The starting design is a 64-residue minibinder with two helices and a connecting loop, set against a bacterial YdcF family protein.

Target sequence: MLISLTSGVAFAAAFKAAEPLLLVRTSLEPADVIVVLGGNGPSRARHAAALYRQGVAPRVLVTGVGDCESIRSHMVDRGVPRNVIQVECASQNTWENAVFSAPMLTAMGARRAVLVTSWFHTRRALACFRQVLPQLEWMSAPVERSESYRQMIREDGGLMVLKEYTKIAWYSLRYGVIAF

Starting binder: MPFSYTAEEVFRNAEDYYRRKARSSSSSSSDRKYFGLTEDEFYRAMREFAREYRRNYRGYDDDD

Modelled complex:
Amino acid sequence: MLISLTSGVAFAAAFKAAEPLLLVRTSLEPADVIVVLGGNGPSRARHAAALYRQGVAPRVLVTGVGDCESIRSHMVDRGVPRNVIQVECASQNTWENAVFSAPMLTAMGARRAVLVTSWFHTRRALACFRQVLPQLEWMSAPVERSESYRQMIREDGGLMVLKEYTKIAWYSLRYGVIAF
Amino acid sequence: MPFSYTAEEVFRNAEDYYRRKARSSSSSSSDRKYFGLTEDEFYRAMREFAREYRRNYRGYDDDD
């Protein structure tokens, strides 16, 4: 059936285009704060802890209900002092991550921040934070893709990629967020 | 309503909320570094603000 074949081709193309469309990686300069988005806690915590130990920033802010405290605990287990980590545990979506983090980032006097989230989420997340706090210099240090395209098709990671496309469109309509 | 506020206005409302909570508490601790609140008071106030924020904007997020 042509509909099934066309859908299969579009499905495969969405995965192949995911990195150039969804991934934003920037060069890293020393920053004031590493901002870690909740969601895929262990991998994001591991990456953020490594950035802290490399001296990328002296402070950490974890944002997102659900696993914000777990991410802090994982980072502490990896050698990040607890007293440099603040948590924002009330936000329930990426827009709220930015809005509820803003008073804390402002209060700490942050001028430059590094965003840490999964590779497929970086475009939408950066767009939210840049829109809410445009005066800050935003950098992106993603948790890099480790899965092959074959693994994405068979596993839950593929669904998260597909959801990002729909959420980018939705955030444009709902919040006016310009991801591209 | 979100459409009547800029992003800056929204987080300024949060900052103003936290500072008002600090004044009404009348505590004089030297560890009041977050808008005049202790860390525990700040996180509690932040959760309260988030709840009130969503009551004003829940329809947009739920697609009602």
């Amino acid at each position: 059936m042509l509909i099934s074949l066309t859908s299969g081709v579009a499905f495969a193309a969405a995965f192949k285009a995911a990195e150039p469309l969804l991934l934003v990686r920037t060069s890293l300069e020393p920053a004031d704060v590493i901002v870690v988005l909740g969601g895929n806690g262990p991998s994001r915590a591991r990456h953020a802890a490594a950035l802290y130990r490399q001296g990328v920033a002296p402070r950490v802010l974890v944002t997102g209900v659900g696993d914000c405290e777990s991410i802090r605990s994982h980072m502490v287990d990896r050698g990040v002092p607890r007293n440099v980590i603040q948590v924002e545990c009330a936000s329930q979506n990426t827009w709220e991550n930015a809005v509820f983090s803003a008073p804390m980032l402002t209060a700490m006097g942050a001028r430059r921040a590094v965003l840490v989230t999964s590779w497929f989420h970086t475009r939408r997340a950066l767009a939210c934070f840049r829109q809410v706090l445009p005066q800050l210099e935003w950098m992106s240090a993603p948790v890099e893709r480790s899965e092959s395209y074959r693994q994405m098709i068979r596993e839950d990671g593929g669904l998260m990629v597909l959801k990002e496309y729909t959420k980018i469109a939705w955030y444009s309509l709902r919040y006016g967020v310009i991801a591209f | 309503m979100p459409f009547s506020y800029t992003a800056e206005e929204v987080f300024r409302n949060a900052e103003d909320y936290y500072r008002r909570k600090a004044r009404s508490s009348s505590s004089s601790s030297s560890d009041r570094k977050y808008f005049g609140l202790t860390e525990d008071e700040f996180y509690r106030a932040m959760r309260e603000f988030a709840r009130e924020y969503r009551r004003n904007y829940r329809g947009y997020d739920d697609d009602d």

On the binder's first helix, Ala7, Val10 and Phe11 cover a nonpolar patch formed by target Val99, Ala102, Pro103, Val132 and Leu133. The loop adds Tyr34 and Phe35, and the second helix runs past target Met104 and Phe100 to the more polar Gln92 and Glu96. All structures and binding effects here are computed, so experiments might tell a different story.

Q: What happens with Glu9 to Asp, Phe35 to Tyr, Tyr43 to Ile and Asp61 to Ser together? Glu9 has no regular partner, Phe35 rests on target Pro103 and Ala107, Tyr43 meets target Val87, and Asp61 hydrogen-bonds to target Tyr175.

A: The variant is predicted to diminish binding. No reliable bound arrangement emerges, and no single swap can be blamed.

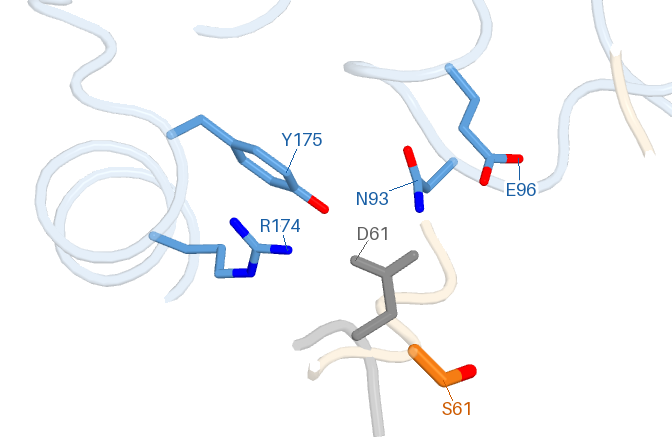
Asp61 to Ser near target Asn93, Glu96, Arg174 and Tyr175, with the old side chain gray, the new one orange and target residues blue. Here and below, any dashes link polar atoms that lie close in one sampled model; the text follows the consensus of the predictions, so the two can differ.

Q: What about Asp63 to Asn, at a tail position with no lasting target contact?

A: Predicted binding stays about level despite a new backbone hydrogen bond to target Lys167. The starting design remains the parent, the best so far and the base for further swaps.

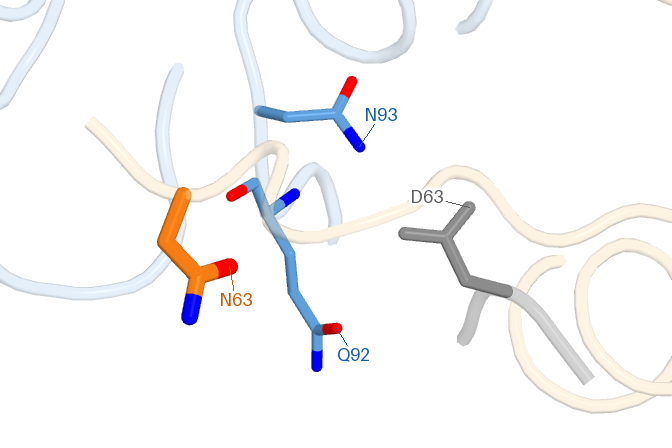
Asp63 to Asn near target Gln92 and Asn93, with the old binder overlaid on the new pose.

Q: How does Phe35 to His fare, where the loop lies against target Pro103 and Ala107?

A: It is predicted to diminish binding, and the binder's placement becomes uncertain. The smaller, more polar ring probably suits this nonpolar surface less well.

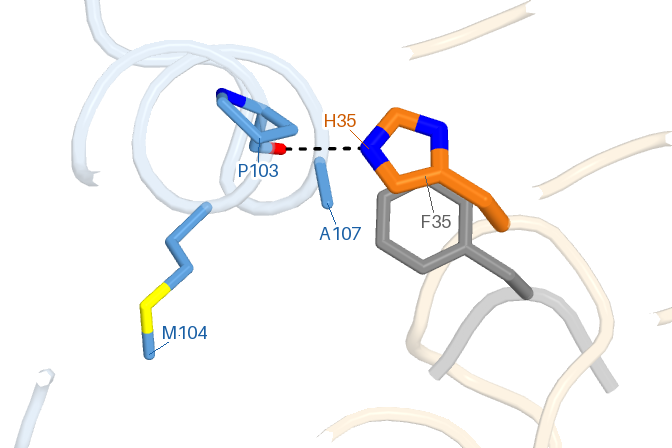
Phe35 to His beside target Pro103, Met104 and Ala107.

Q: Loop residue Ser30 has no consistent target partner. What does Ser30 to Arg do?

A: This swap is predicted to boost binding, and the variant becomes the parent. Arg30 finds no partner either, so the effect may be indirect. Elsewhere, Tyr34 and Phe35 reach target Met104 and Glu39 forms a salt bridge with target Arg82, while Asp61 loses its bond to target Tyr175.

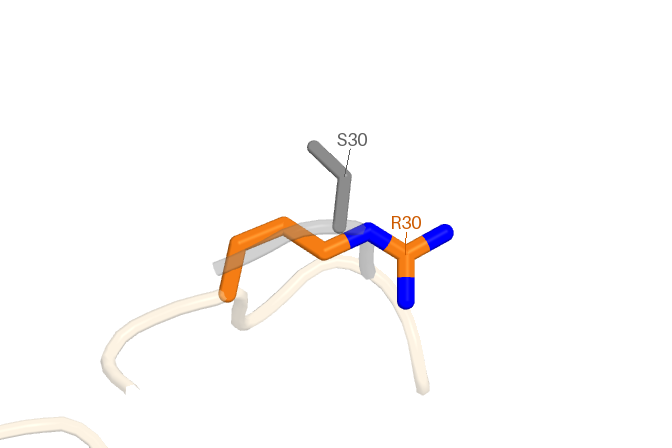
Ser30 to Arg, with no target residue close enough to draw.

Q: What comes of Ala7 to Met, Arg19 to Gln, Tyr43 to Phe and Asp63 to Ala? In this parent, Ala7 touches target Trp95 and Val132, and Arg19 grazes target Ala107. Tyr43 contacts target Val87 and hydrogen-bonds to target Arg72, while Asp63's contacts include salt bridges with target Arg124 and Lys167.

A: Predicted binding diminishes sharply, with no dependable pose. Crowding at position 7 or the removal of polar partners could contribute, but the effects cannot be separated.

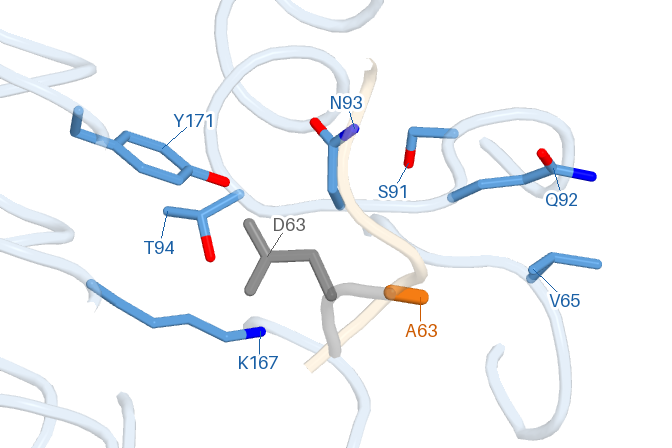
Asp63 to Ala among target residues including Asn93, Lys167 and Tyr171.

Q: How about Ser4 to Asn, Ala14 to Met, Phe35 to Tyr and Arg54 to Tyr? Ser4 is unengaged, Ala14 just reaches target Pro103, and Phe35 covers target Pro103, Met104 and Ala107. Arg54, on the second helix, hydrogen-bonds to target Ala90 and Gln92 and pairs its charge with target Glu96.

A: Together they are predicted to boost binding, and all four pass into the parent. Met14 fills in against target Val99, Phe100 and Pro103, and Tyr35 adds a hydrogen bond to that proline's backbone. Tyr54 lies against target Gln92, Glu96 and Phe100, hydrogen-bonding to the glutamate and to the target backbone at Ala90 and Gln92. Fuller packing plausibly outweighs lost contact with target Val132, though credit belongs to the set.

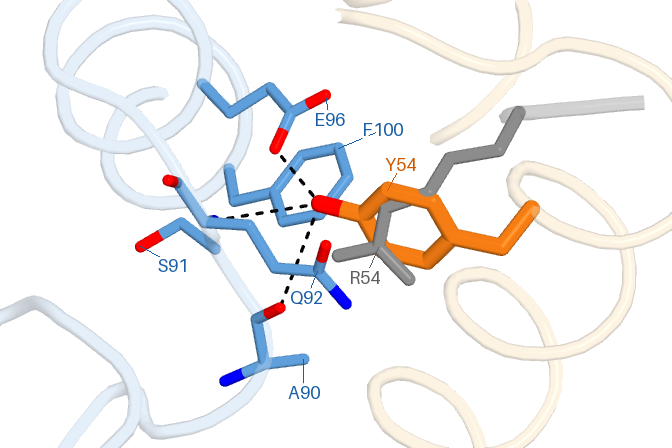
Arg54 to Tyr beside target Ala90, Gln92, Glu96 and Phe100.

Q: What if Tyr54 to Lys replaces that ring with a positive charge beside target Glu96?

A: Binding is predicted to diminish greatly. Lys54 makes the salt bridge and still bonds to target Ala90 and Gln92, but it misses target Phe100, and binder Tyr53 loses its bond to target Glu96. Charge apparently cannot replace the ring's fit.

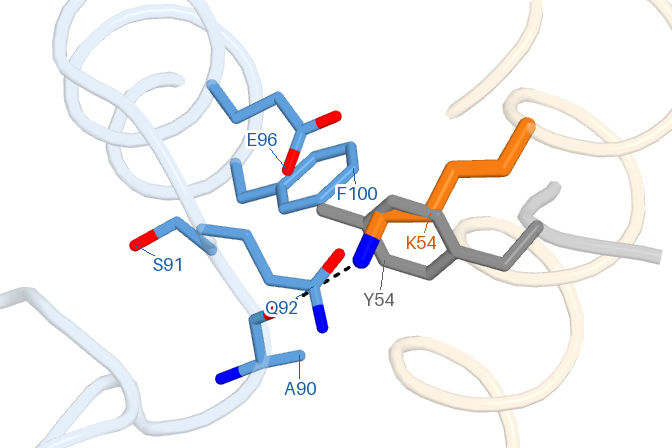
Tyr54 to Lys beside target Ala90, Gln92, Glu96 and Phe100.

Q: Asp61 now only brushes target Gln92. What does Asp61 to Ser do alone?

A: It leaves predicted binding essentially unchanged, and the parent stays. Ser61 holds no contact, suggesting this tail side chain contributes little.

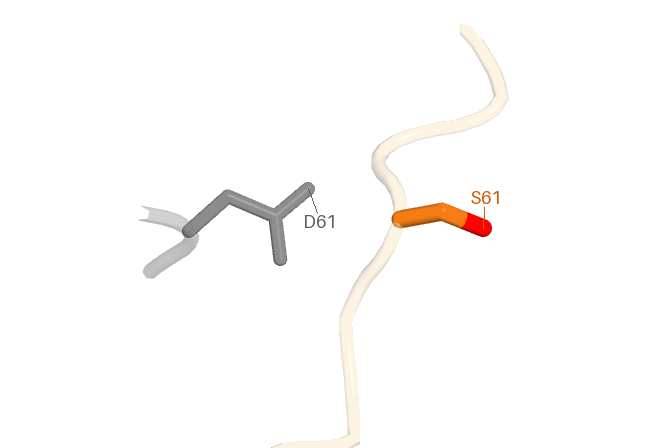
Asp61 to Ser, with the old binder overlaid on the new pose and no target residue nearby.

Q: What follows from Glu39 to Asn, Ala50 to Lys, Tyr54 to His and Asp64 to Met? Tyr54 has its network around target Glu96. The others make glancing contacts: Glu39 with target Gln86, Ala50 with target Ala90 and Phe100, and Asp64 with target Asn93, Thr94 and Asn97.

A: The combination is predicted to diminish binding severely and gives no trustworthy placement. Losing Tyr54 is a reasonable suspect, though it is not isolated here.

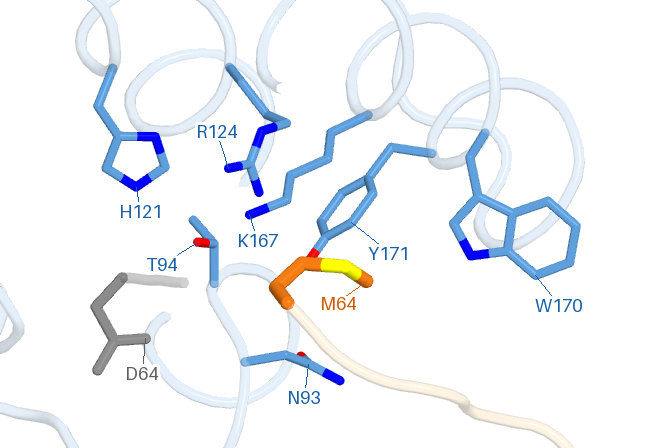
Asp64 to Met, overlaid on the parent's pose, near target Asn93, Thr94 and Arg124.

Q: And Glu52 to Ile, at a second-helix position that does not engage the target?

A: Predicted binding diminishes. Ile52 also stays clear, while Tyr34 gains a hydrogen bond to target Gln86 and Tyr35 loses touch with target Ala107. These contacts do not readily explain the result.

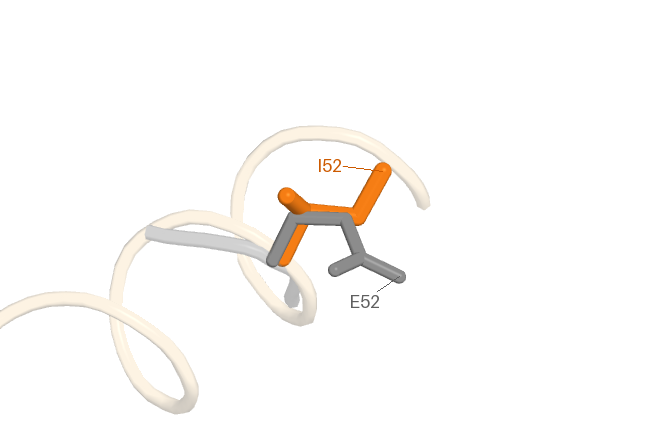
Glu52 to Ile, with no target residue close enough to draw.

Q: Tyr18, on the first helix, leans on target Pro103 in this parent. How does Tyr18 to Met fare?

A: Modelled binding is much diminished, and the pose is unresolved. Aromatic rings stack well on proline, which a flexible methionine may be unable to mimic.

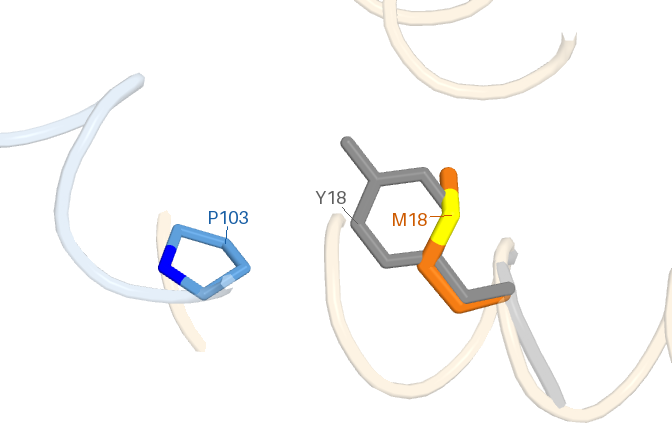
Tyr18 to Met, overlaid on the parent's pose, beside target Pro103.

Q: What about Glu15 to Asp, Met46 to Lys, Tyr54 to Phe and Arg58 to Tyr? Glu15 skims target Thr106, Met46 rests on target Glu88, Tyr54 bonds to target Ala90, Gln92 and Glu96, and Arg58 has no fixed partner.

A: These swaps are predicted to diminish binding steeply. With no credible pose and four changes at once, the cause is open.

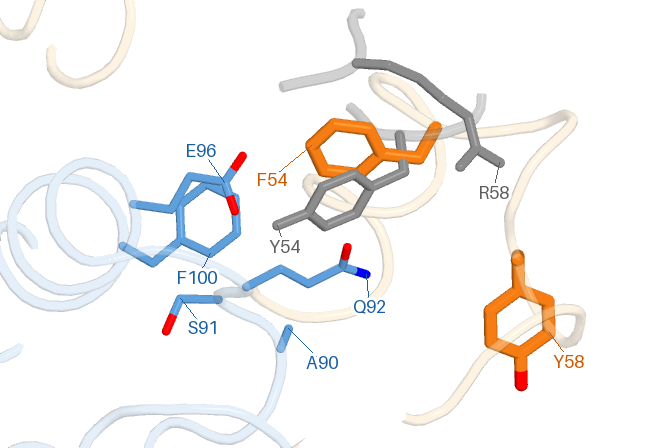
Tyr54 to Phe and Arg58 to Tyr, overlaid on the parent's pose, near target Gln92, Glu96 and Phe100.

Q: What does Tyr54 to Phe do by itself, keeping the ring that meets target Phe100 but removing the hydroxyl?

A: This alone is predicted to diminish binding greatly, again without a clear pose. Taken with the lysine variant, it suggests the site needs both aromatic packing and hydrogen bonding.

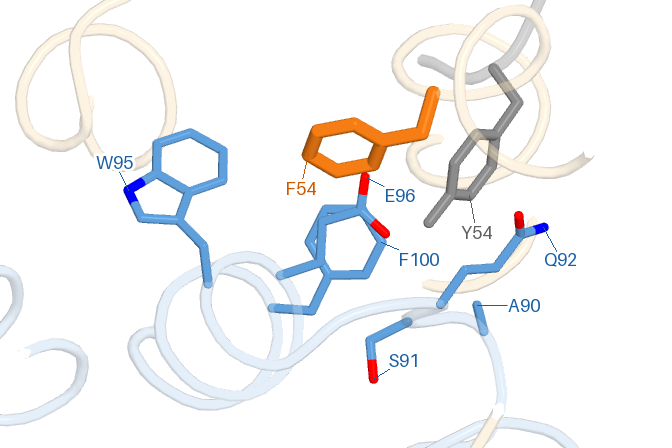
Tyr54 to Phe, overlaid on the parent's pose, near target Ala90, Gln92, Glu96 and Phe100.

Q: Val10 sits against target Val99. What happens with the similarly shaped Val10 to Thr?

A: Predicted binding is strongly diminished. Thr10 keeps the contact, though Tyr53 loses its hydrogen bond to target Glu96. The likely cost is burying a hydroxyl against a side chain that offers it no partner.

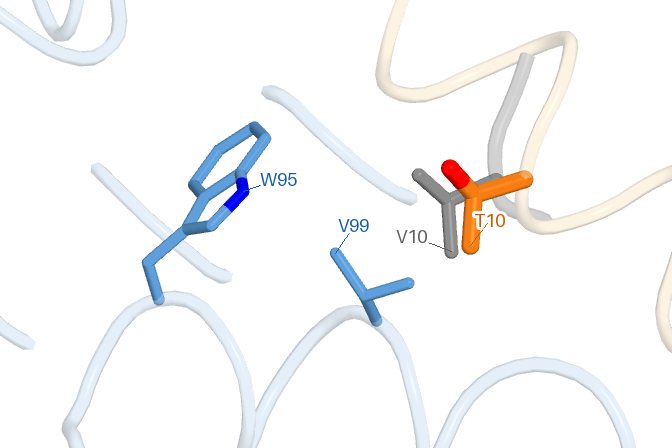
Val10 to Thr beside target Trp95 and Val99.

Q: How do Phe3 to Ala, Phe11 to Tyr, Tyr35 to Leu and Glu39 to Leu combine? Phe3 touches target Arg174, and Phe11 nestles among target Ala102, Pro103 and Leu133. Tyr35 engages target Pro103 and Ala107, while Glu39 grazes target Gln86.

A: They are predicted to diminish binding heavily, leaving no settled arrangement. Three aromatic contacts are altered at once, and any could matter.

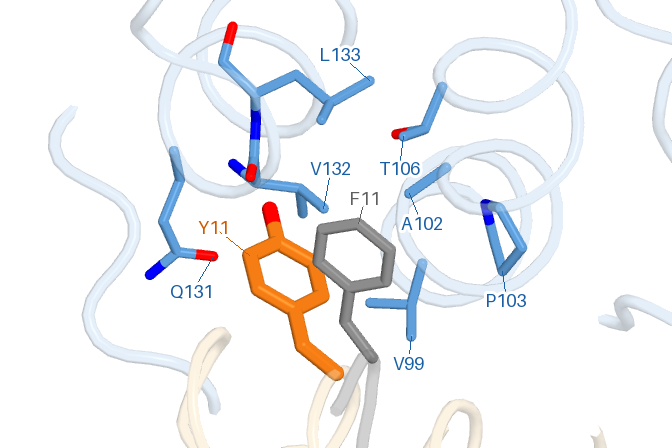
Phe11 to Tyr, overlaid on the parent's pose, near target Ala102, Pro103 and Leu133.

Q: What does Met46 to Gln do, where the second helix meets target Glu88?

A: It is predicted to boost binding and is kept. Gln46 lies against the same glutamate with no new hydrogen bond evident. A polar amide may simply be a better neighbour for a charged side chain.

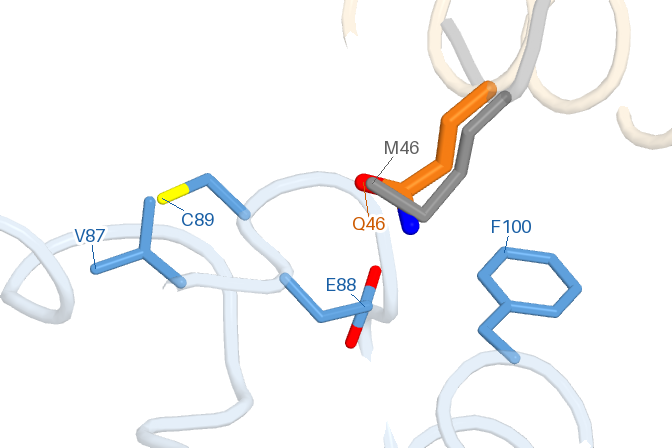
Met46 to Gln beside target Val87, Glu88, Cys89 and Phe100.

That variant is the best overall, with a confidently modelled interface and predicted binding far above the start. It carries Ser4 to Asn, Ala14 to Met, Ser30 to Arg, Phe35 to Tyr, Met46 to Gln and Arg54 to Tyr.

Final binder: MPFNYTAEEVFRNMEDYYRRKARSSSSSSRDRKYYGLTEDEFYRAQREFAREYYRNYRGYDDDD

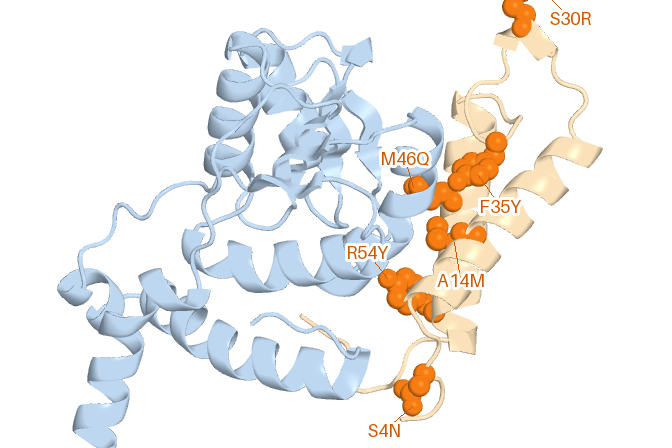
The final complex, with the target pale blue, the binder pale orange and side chains that differ from the start as orange spheres.

The predictions favor a binder that covers the target's nonpolar stretch from Val99 to Ala107 with nonpolar and aromatic side chains. Single swaps support valine at binder position 10, an aromatic ring at 18 and a ring less polar than histidine at 35. Phe11, Met14, Phe42 and Tyr53 complete that cover, though none was tested alone.

At the polar edge, the predictions favor tyrosine at 54, which both packs against target Phe100 and hydrogen-bonds to target Ala90, Gln92 and Glu96, and glutamine at 46 beside target Glu88. Away from the interface they prefer Arg30 and Glu52, while single swaps at tail positions 61 and 63 make little difference. The changes to avoid are adding polarity at 10, giving up the ring at 18, and removing either the ring or the hydroxyl at 54.